Q: One residue stands out on this target's binding face: a strand arginine with acidic side chains close by. The target is the bacterial cell shape determination protein CcmA, and the binder is an antibody Fv, a heavy and a light variable domain. Which arginine is it, and how does the starting design meet it?

Target sequence: MPPAPPAPPLAPPRRVEVPMSTTNSKVSESIVAAGLTIEGKIEGNGNIRVSGRFKGNVNVKGELTIEPGASIDGEVKADTVYVGGEVRGHLVAASRVEFKESGTLVGDLKAGSLTVAAGSKMRGKVEFGWKEGEIEPSPASEPKLGLGH

Starting design: VH: EVQLQESGPSLVKPSQTLSLTCSVTGDSVSDDYWSWIRKFPGNKLEYMGYIDSDGNTIYHPSLKSRISITRDTSKNQYYLQLNSVTTEDTATYYCASYLLDVWGAGTTVTVSS VL: DIVLTQSPATLSVTPGDSVSLSCRASQSVVSLLHWYQQKSHESPRLLIKYASRLDSGIPSRFSGSGSGTDFTLSINSVETEDFGMYFCQQSMSDPWTFGGGTKLEIK

Structure prediction before any mutation:
Amino acid sequence: MPPAPPAPPLAPPRRVEVPMSTTNSKVSESIVAAGLTIEGKIEGNGNIRVSGRFKGNVNVKGELTIEPGASIDGEVKADTVYVGGEVRGHLVAASRVEFKESGTLVGDLKAGSLTVAAGSKMRGKVEFGWKEGEIEPSPASEPKLGLGH
Amino acid sequence: EVQLQESGPSLVKPSQTLSLTCSVTGDSVSDDYWSWIRKFPGNKLEYMGYIDSDGNTIYHPSLKSRISITRDTSKNQYYLQLNSVTTEDTATYYCASYLLDVWGAGTTVTVSS
Amino acid sequence: DIVLTQSPATLSVTPGDSVSLSCRASQSVVSLLHWYQQKSHESPRLLIKYASRLDSGIPSRFSGSGSGTDFTLSINSVETEDFGMYFCQQSMSDPWTFGGGTKLEIK
Repeated sequence: MPPAPPAPPLAPPRRVEVPMSTTNSKVSESIVAAGLTIEGKIEGNGNIRVSGRFKGNVNVKGELTIEPGASIDGEVKADTVYVGGEVRGHLVAASRVEFKESGTLVGDLKAGSLTVAAGSKMRGKVEFGWKEGEIEPSPASEPKLGLGH
Repeated sequence: EVQLQESGPSLVKPSQTLSLTCSVTGDSVSDDYWSWIRKFPGNKLEYMGYIDSDGNTIYHPSLKSRISITRDTSKNQYYLQLNSVTTEDTATYYCASYLLDVWGAGTTVTVSS
Repeated sequence: DIVLTQSPATLSVTPGDSVSLSCRASQSVVSLLHWYQQKSHESPRLLIKYASRLDSGIPSRFSGSGSGTDFTLSINSVETEDFGMYFCQQSMSDPWTFGGGTKLEIK
């Protein structure tokens, strides 16, 4: 008889999904820990907390939190984005973006609504408050907004 | 609107230092990231590096032993220095915003005896 | 370094033709791939960012597609002002790199 396949390993060490800050306990949160640099794509449903460095695309249905000291370089899409660190590239939120006082964006922003704390920095093209279908896109008419405090 | 303009010598001798200035108008040089790019004869583009809003720099690995990007916030300028040039450094040099959506007009530098 | 290979090197067309320019990356750049136009005696101009997003002020006859390693810039009904060089550029990995370019010229 051929030998049986090897037994599956014992359960790997769990990354315990701890509700961080104000997240709903029913919704899992994935964490990119401080000290890590990750390149690639993050896609799906759920909440993401970035405390390290990420390069690539983020496209999630849920909340994205970028902690102070963290960075994302690339294209970011989420329902709601909390910016406490740095985003370089393009940021799109279906609902809202909230900049904390340590938050920085270098690049373009599109959001349903925008909240900006004093001390945050932003440079690039900004579009917010427009409902889908309210505007006829005109590149010359889009405002460019730089914020400094 | 942001505008960028390069200035500096058009001819540099081998082994000398190439020094270029980028003058920025319509923005503060301390509020964005700023790049240097060069285009060699034959239409080959090379991203040389950038300086960020805190003054930190990232350089192309092949250049990092001889390149320096600096800034002067009081003049609203940032600078390229390239040490120990050879004829292979002959190129058109561009300053540009970090996202490469705003470019200067370019300045052609020839390295020749 | 990520090598971007553009093809063809030269593309000769008549105004009104529709064309596609190819850019292939040596490893995945996800969608962090951008397209530039450079006409004679001008600086590069950003056309397409993040593979498919048209930059402000760029005519809608330009479009971009692709992800991963294979990308295409399309020009629907080339106009006389479109002749020049076209470059792709990746921002996924340091150092950022450009393709070798495609020359679009009048037949």

A: It is Arg88. Structures and binding effects alike are computed here, not measured, and could be wrong. Binder residues carry H: or L: and are counted straight along each chain; target residues have no prefix. At the start, H:Tyr33 and H:Tyr98 lie against Arg88 and hydrogen-bond to Glu86 and Asp73 respectively, while H:Asp27 and H:Asp32 pair with Arg123. The light chain covers a mixed patch: L:Met92 rests on Glu39, Lys55 and Gly56, L:Tyr50 on Gly74, Glu75, Gly89 and His90, and L:Lys49, L:Arg53, L:Asp55 and L:Asp94 form salt bridges.

Q: Step 1 is L:V30W, in the first light-chain loop. What does the mutation do?

A: It is predicted to diminish binding, so the start remains the running best. L:Val30 sits against Lys41 and Asn57. The model cannot place the tryptophan reliably, so its contacts are unknown; its much greater bulk may simply not fit there.

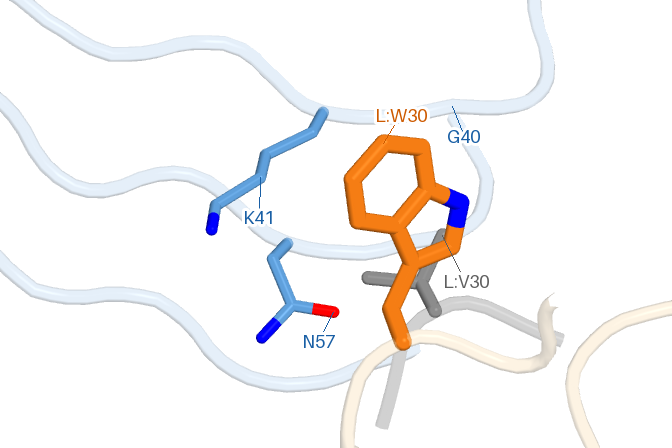
L:V30W near Gly40, Lys41 and Asn57, with the old side chain gray, the new one orange and the target's residues blue. These views use one predicted model apiece and draw its polar contacts as dashes; the text follows the consensus of the predictions, so the two can differ.

Q: Step 2 is L:R53P, in the second light-chain loop. How does it fare?

A: Binding is again predicted to diminish, and the start stays in place. L:Arg53 forms a salt bridge with Glu75 and lies on His90, though Lys77 is an unfavorable like charge nearby. Proline has no charge to offer Glu75, which probably matters, but the variant has no trustworthy pose.

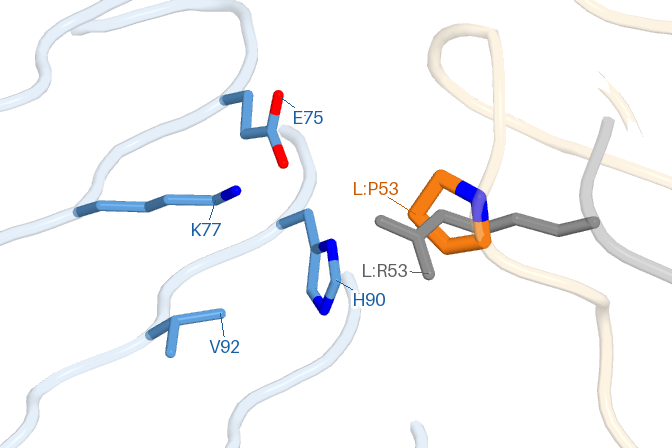
L:R53P near Glu75, Lys77, His90 and Val92.

Q: Step 3 stays in that loop with L:Y50Q + L:S56V. What happens?

A: The pair is predicted to diminish binding greatly and is dropped. L:Tyr50 covers Gly74, Glu75, Gly89 and His90, and L:Ser56 hydrogen-bonds to Lys125. Glutamine lacks the aromatic ring and valine cannot make a side-chain hydrogen bond, so either loss could hurt. With no dependable pose, the two cannot be separated.

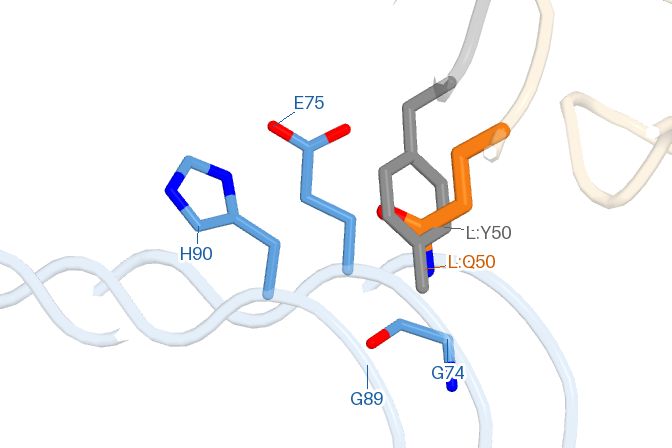
L:Y50Q near Gly74, Glu75, Gly89 and His90.

Q: Step 4 returns to the first light-chain loop with L:L32N + L:L33F. What is the effect?

A: This pair is predicted to boost binding by a large margin and becomes the running best. L:Leu32 lay on Gly56 and Gly74; L:Asn32 instead hydrogen-bonds to the backbone of Asp73. Residue 33 has no steady target contact before or after. The pose also shifts: H:Asp31 pairs with Lys121, H:Asp32 gains a salt bridge with Arg88, and H:Leu99 reaches Val106. In exchange, H:Tyr98 loses its hydrogen bond to Arg88 and L:Ser31 its bond to Asn57. The added charge pairs plausibly outweigh those losses, but neither mutation can be credited alone.

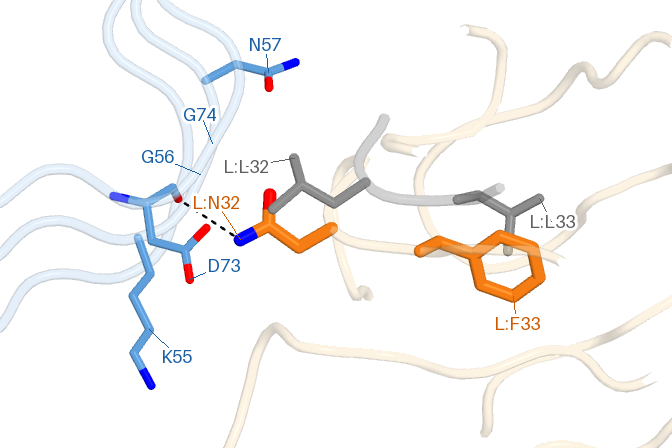
L:L32N + L:L33F near Lys55, Gly56, Asn57, Asp73 and Gly74.

Q: Step 5, on that new running best, is L:M92D in the third light-chain loop. Does it help?

A: No, it is predicted to diminish binding severely, and the running best stands. L:Met92 lies on Glu39, Lys55 and Gly56. Aspartate gives up that greasy surface and would bring a negative charge near Glu39, a likely cost even with Lys55 close by. Its actual placement is unresolved.

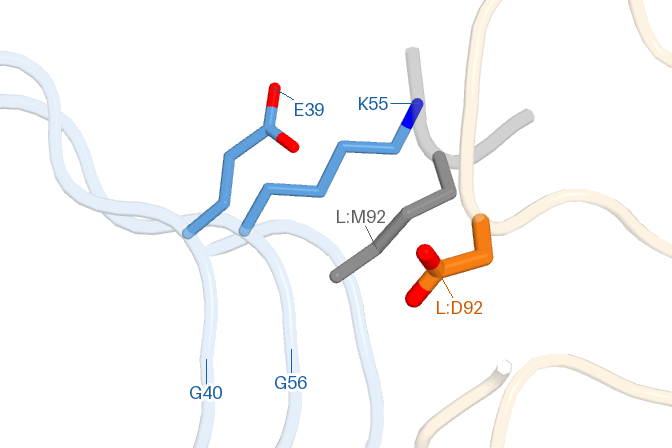
L:M92D near Glu39, Gly40, Lys55 and Gly56.

Q: Step 6 tries the same position with L:M92L. And this one?

A: It is predicted to boost binding, and it is carried forward. Leucine keeps the contacts with Glu39 and Lys55 but loses the one with Gly56. The contacts alone don't explain a gain; perhaps the less flexible side chain pays a smaller cost to settle.

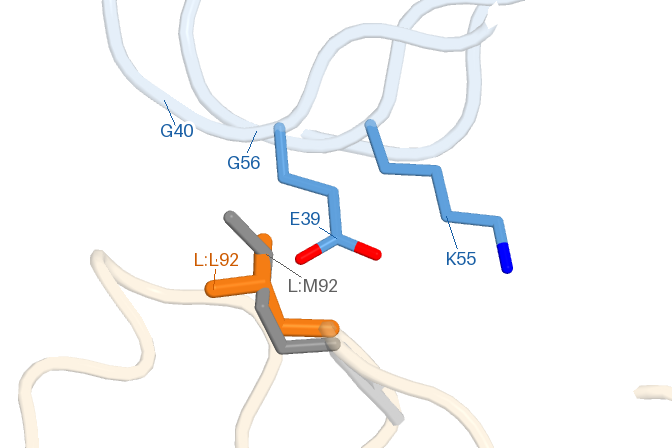
L:M92L near Glu39, Gly40, Lys55 and Gly56.

Q: Step 7 is H:L99D + L:S52T, joining the third heavy-chain loop to the second light-chain loop. What is its outcome?

A: The pair is predicted to boost binding and becomes the running best. H:Leu99 touched Val106; H:Asp99 forms a salt bridge with Arg88 instead. L:Thr52, like the serine before it, has no steady target contact. The pose moves, and H:Tyr98 loses its hydrogen bond to Asp73. The opposite charge beside Arg88 is the likelier source of the gain, though the mutations weren't separated.

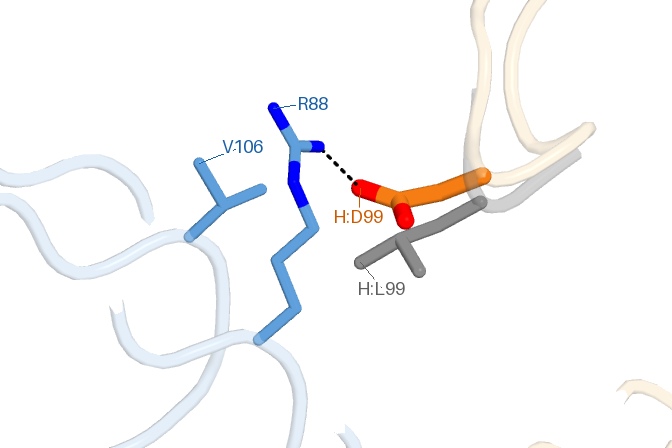
H:L99D near Arg88 and Val106.

Q: Step 8 is L:S93H, back in the third light-chain loop. Does it change anything?

A: Binding is predicted to stay about level, so the running best is kept. L:Ser93 hydrogen-bonds to Glu39, and histidine does the same while also lying against it. That extra contact brings no visible benefit, perhaps because the polar link was already there.

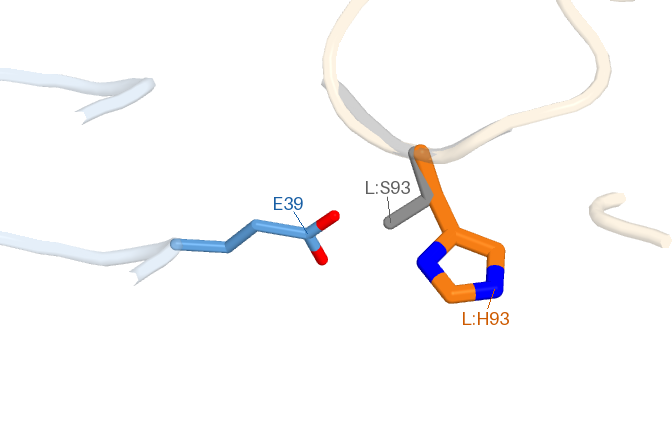
L:S93H near Glu39.

Q: Step 9 is H:Y98M + L:S31G. What becomes of binding?

A: It is predicted to diminish, and the pair is set aside. H:Tyr98 lies on Arg88, whereas methionine makes no steady target contact. L:Ser31 only grazes Asn57, and glycine loses even that. Losing the aromatic ring over a positive charge is a reasonable explanation, but the pose shifts and the mutations came together.

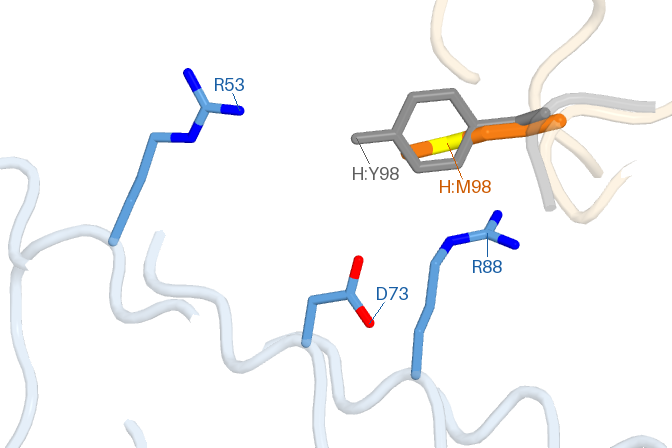
H:Y98M near Arg53, Asp73 and Arg88 of the target.

Q: Step 10 changes two heavy-chain residues that meet Arg88: H:Y33K + H:Y98H. How does this compare?

A: It is predicted to be about even with the running best, which stays. H:Tyr33 hydrogen-bonds to Glu86 and lies on Arg88. H:Lys33 forms a salt bridge with Glu86 but puts a like charge beside Arg88, so gain and cost may cancel. H:His98 keeps the contact with Arg88, and after a shift in pose L:Tyr50 hydrogen-bonds to that arginine's backbone.

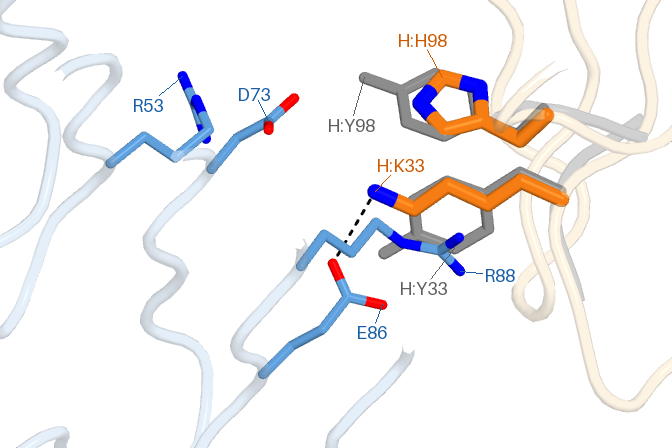
H:Y33K + H:Y98H near Arg53, Asp73, Glu86 and Arg88 of the target.

Q: Step 11 is L:V30E + L:K49L. Where does it land?

A: It is predicted to diminish binding greatly, and the running best is unchanged. L:Val30 now touches Gly40, Lys41, Gly56 and Asn57, while L:Lys49 forms a salt bridge with Asp108. Leucine cannot keep that charge pair, a plausible part of the loss. The part played by glutamate is unclear, since the variant has no reliable pose.

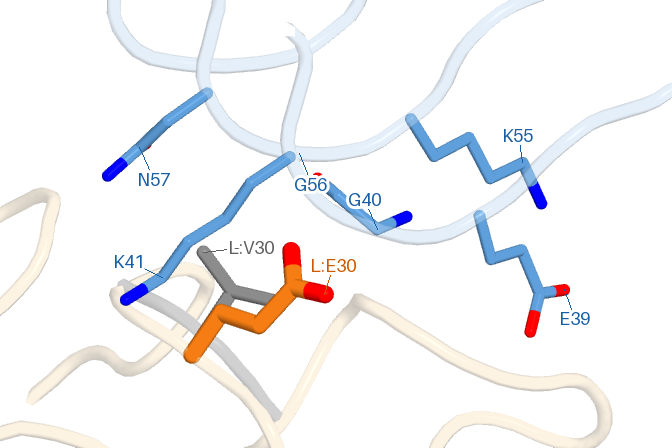
L:V30E, laid onto the earlier design's pose, near Glu39, Gly40, Lys41, Lys55, Gly56 and Asn57.

Q: Step 12 is H:Y98W + L:S91R. Is a larger ring useful here?

A: Not in this pair, which is predicted to diminish binding greatly and is not kept. H:Trp98 touches Asp73 as well as Arg88, and L:Arg91 merely grazes Asp73. Yet the pose shifts, costing H:Asp99 its salt bridge with Arg88, L:Asn32 its hydrogen bond to Asp73's backbone, and L:Val30 its contact with Gly56. Two bulkier side chains may have pushed the others out of place; which one matters more is unknown.

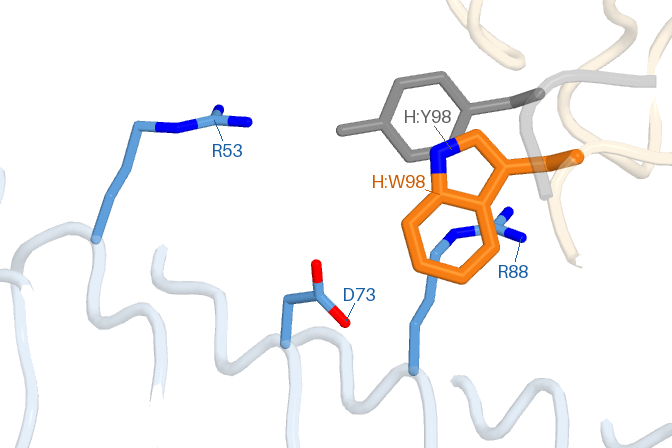
H:Y98W near Arg53, Asp73 and Arg88 of the target.

Q: Step 13 is L:V30T, alone. What does it do?

A: It is predicted to leave binding about the same, so valine stays in the running best. Threonine still touches Gly40 and Gly56 but loses Lys41 and Asn57 as the pose shifts. Its similar size may explain why so little changes.

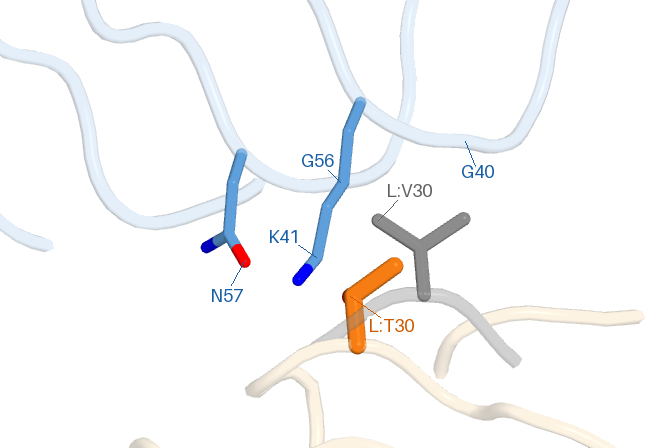
L:V30T near Gly40, Lys41, Gly56 and Asn57.

Q: Step 14 is L:K49H + L:L92S. What is the result?

A: A large predicted loss: the pair diminishes binding and is rejected. L:Lys49 pairs with Asp108, and L:Leu92 rests on Glu39 and Lys55. Histidine is a less dependable positive charge, and serine offers much less greasy surface. Either could contribute, but no confident placement shows which.

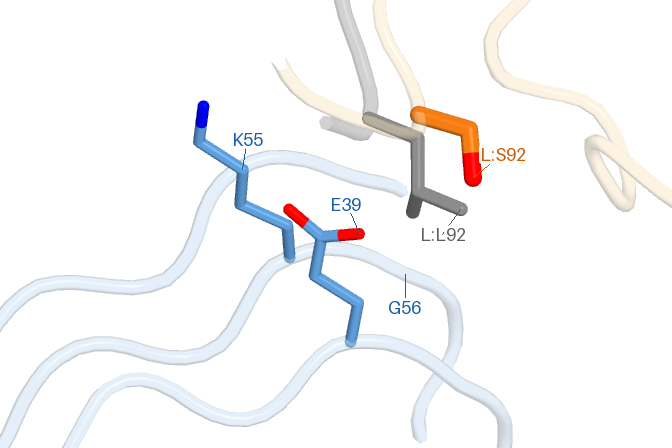
L:L92S near Glu39, Lys55 and Gly56.

Q: Step 15 is H:Y33E + L:Y50K. How does that fare?

A: It is predicted to diminish binding greatly, leaving the running best in place. H:Tyr33 hydrogen-bonds to Glu86 and lies on Arg88; L:Tyr50 hydrogen-bonds to Asp73 and covers Gly74, Glu75 and Gly89. Glutamate would probably be repelled by Glu86, and lysine gives up an aromatic ring. The pose is too uncertain to divide the blame.

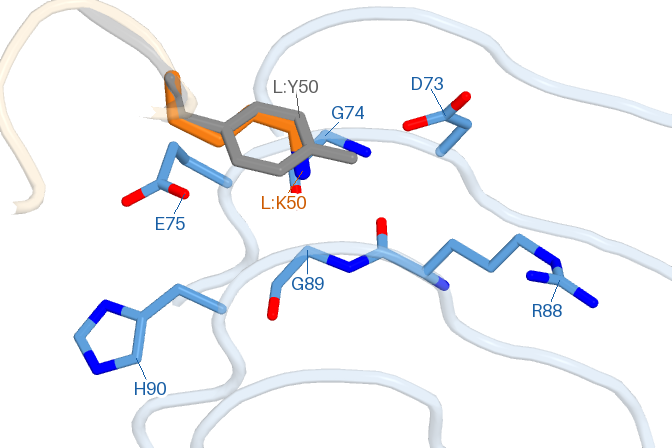
L:Y50K, laid onto the earlier design's pose, near Asp73, Gly74, Glu75, Arg88, Gly89 and His90.

Q: Step 16 is L:S91D, alone. What follows?

A: Binding is predicted to diminish greatly, and the mutation is not kept. L:Ser91 only brushes Lys55 and Asp73. Aspartate probably suffers from the like charge of Asp73, although the model gives no firm pose to confirm it.

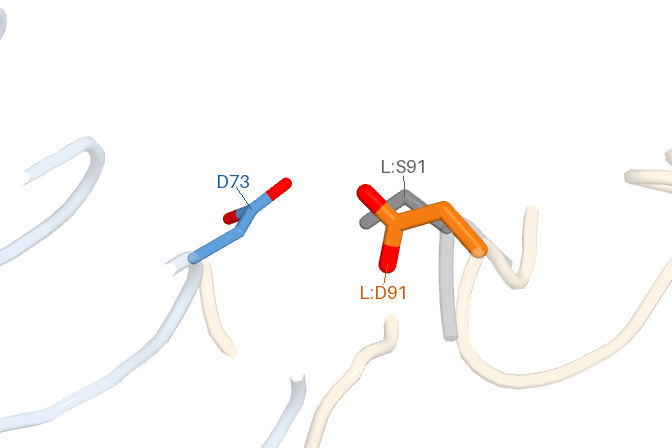
L:S91D, laid onto the earlier design's pose, near Asp73.

Q: Which design ends up best overall?

A: The one from step 7, carrying L:L32N, L:L33F, L:M92L, H:L99D and L:S52T. Its binding is predicted to be far stronger than the start's.

Final design: VH: EVQLQESGPSLVKPSQTLSLTCSVTGDSVSDDYWSWIRKFPGNKLEYMGYIDSDGNTIYHPSLKSRISITRDTSKNQYYLQLNSVTTEDTATYYCASYDLDVWGAGTTVTVSS VL: DIVLTQSPATLSVTPGDSVSLSCRASQSVVSNFHWYQQKSHESPRLLIKYATRLDSGIPSRFSGSGSGTDFTLSINSVETEDFGMYFCQQSLSDPWTFGGGTKLEIK

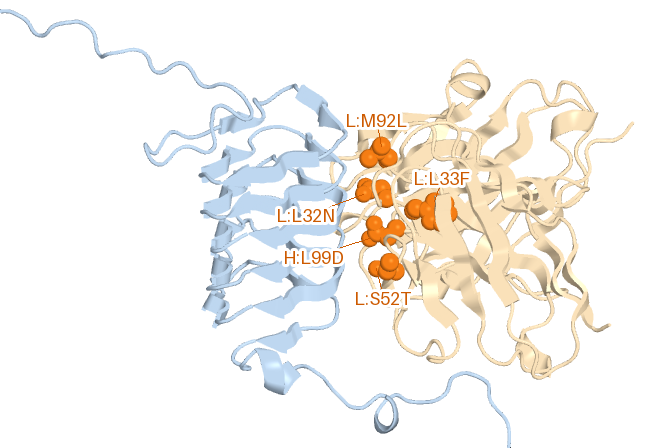
The whole final complex, with the target pale blue, the binder pale orange and the side chains that differ from the start shown as orange spheres.

Q: What, then, does this target want from a binder?

A: The predictions favor negative charge around Arg88 and Arg123, supplied by H:Asp27, H:Asp32 and H:Asp99. Beside them, H:33 and H:98 suit side chains that can lie on Arg88. Tyrosine serves at both; lysine at 33 with histidine at 98 is about as good, while glutamate at 33, and methionine or tryptophan at 98, appear only in losing pairs.

On the light chain, position 92 wants a compact greasy side chain: leucine is favored over methionine, and aspartate does badly. Position 30 takes valine or threonine, but not tryptophan. Position 91 is best left as small serine, since aspartate alone is costly. Position 93 accepts serine or histidine, both able to hydrogen-bond to Glu39. L:Arg53 should not become proline. Keeping L:Lys49 opposite Asp108 and the ring of L:Tyr50 looks wise, though their replacements were tested only in pairs. L:Asn32 is promising for its link to Asp73's backbone, with the same caution.

Above all, avoid placing acids beside Glu86 or Asp73, or trading a fitted side chain for a bulky one merely to gain contact.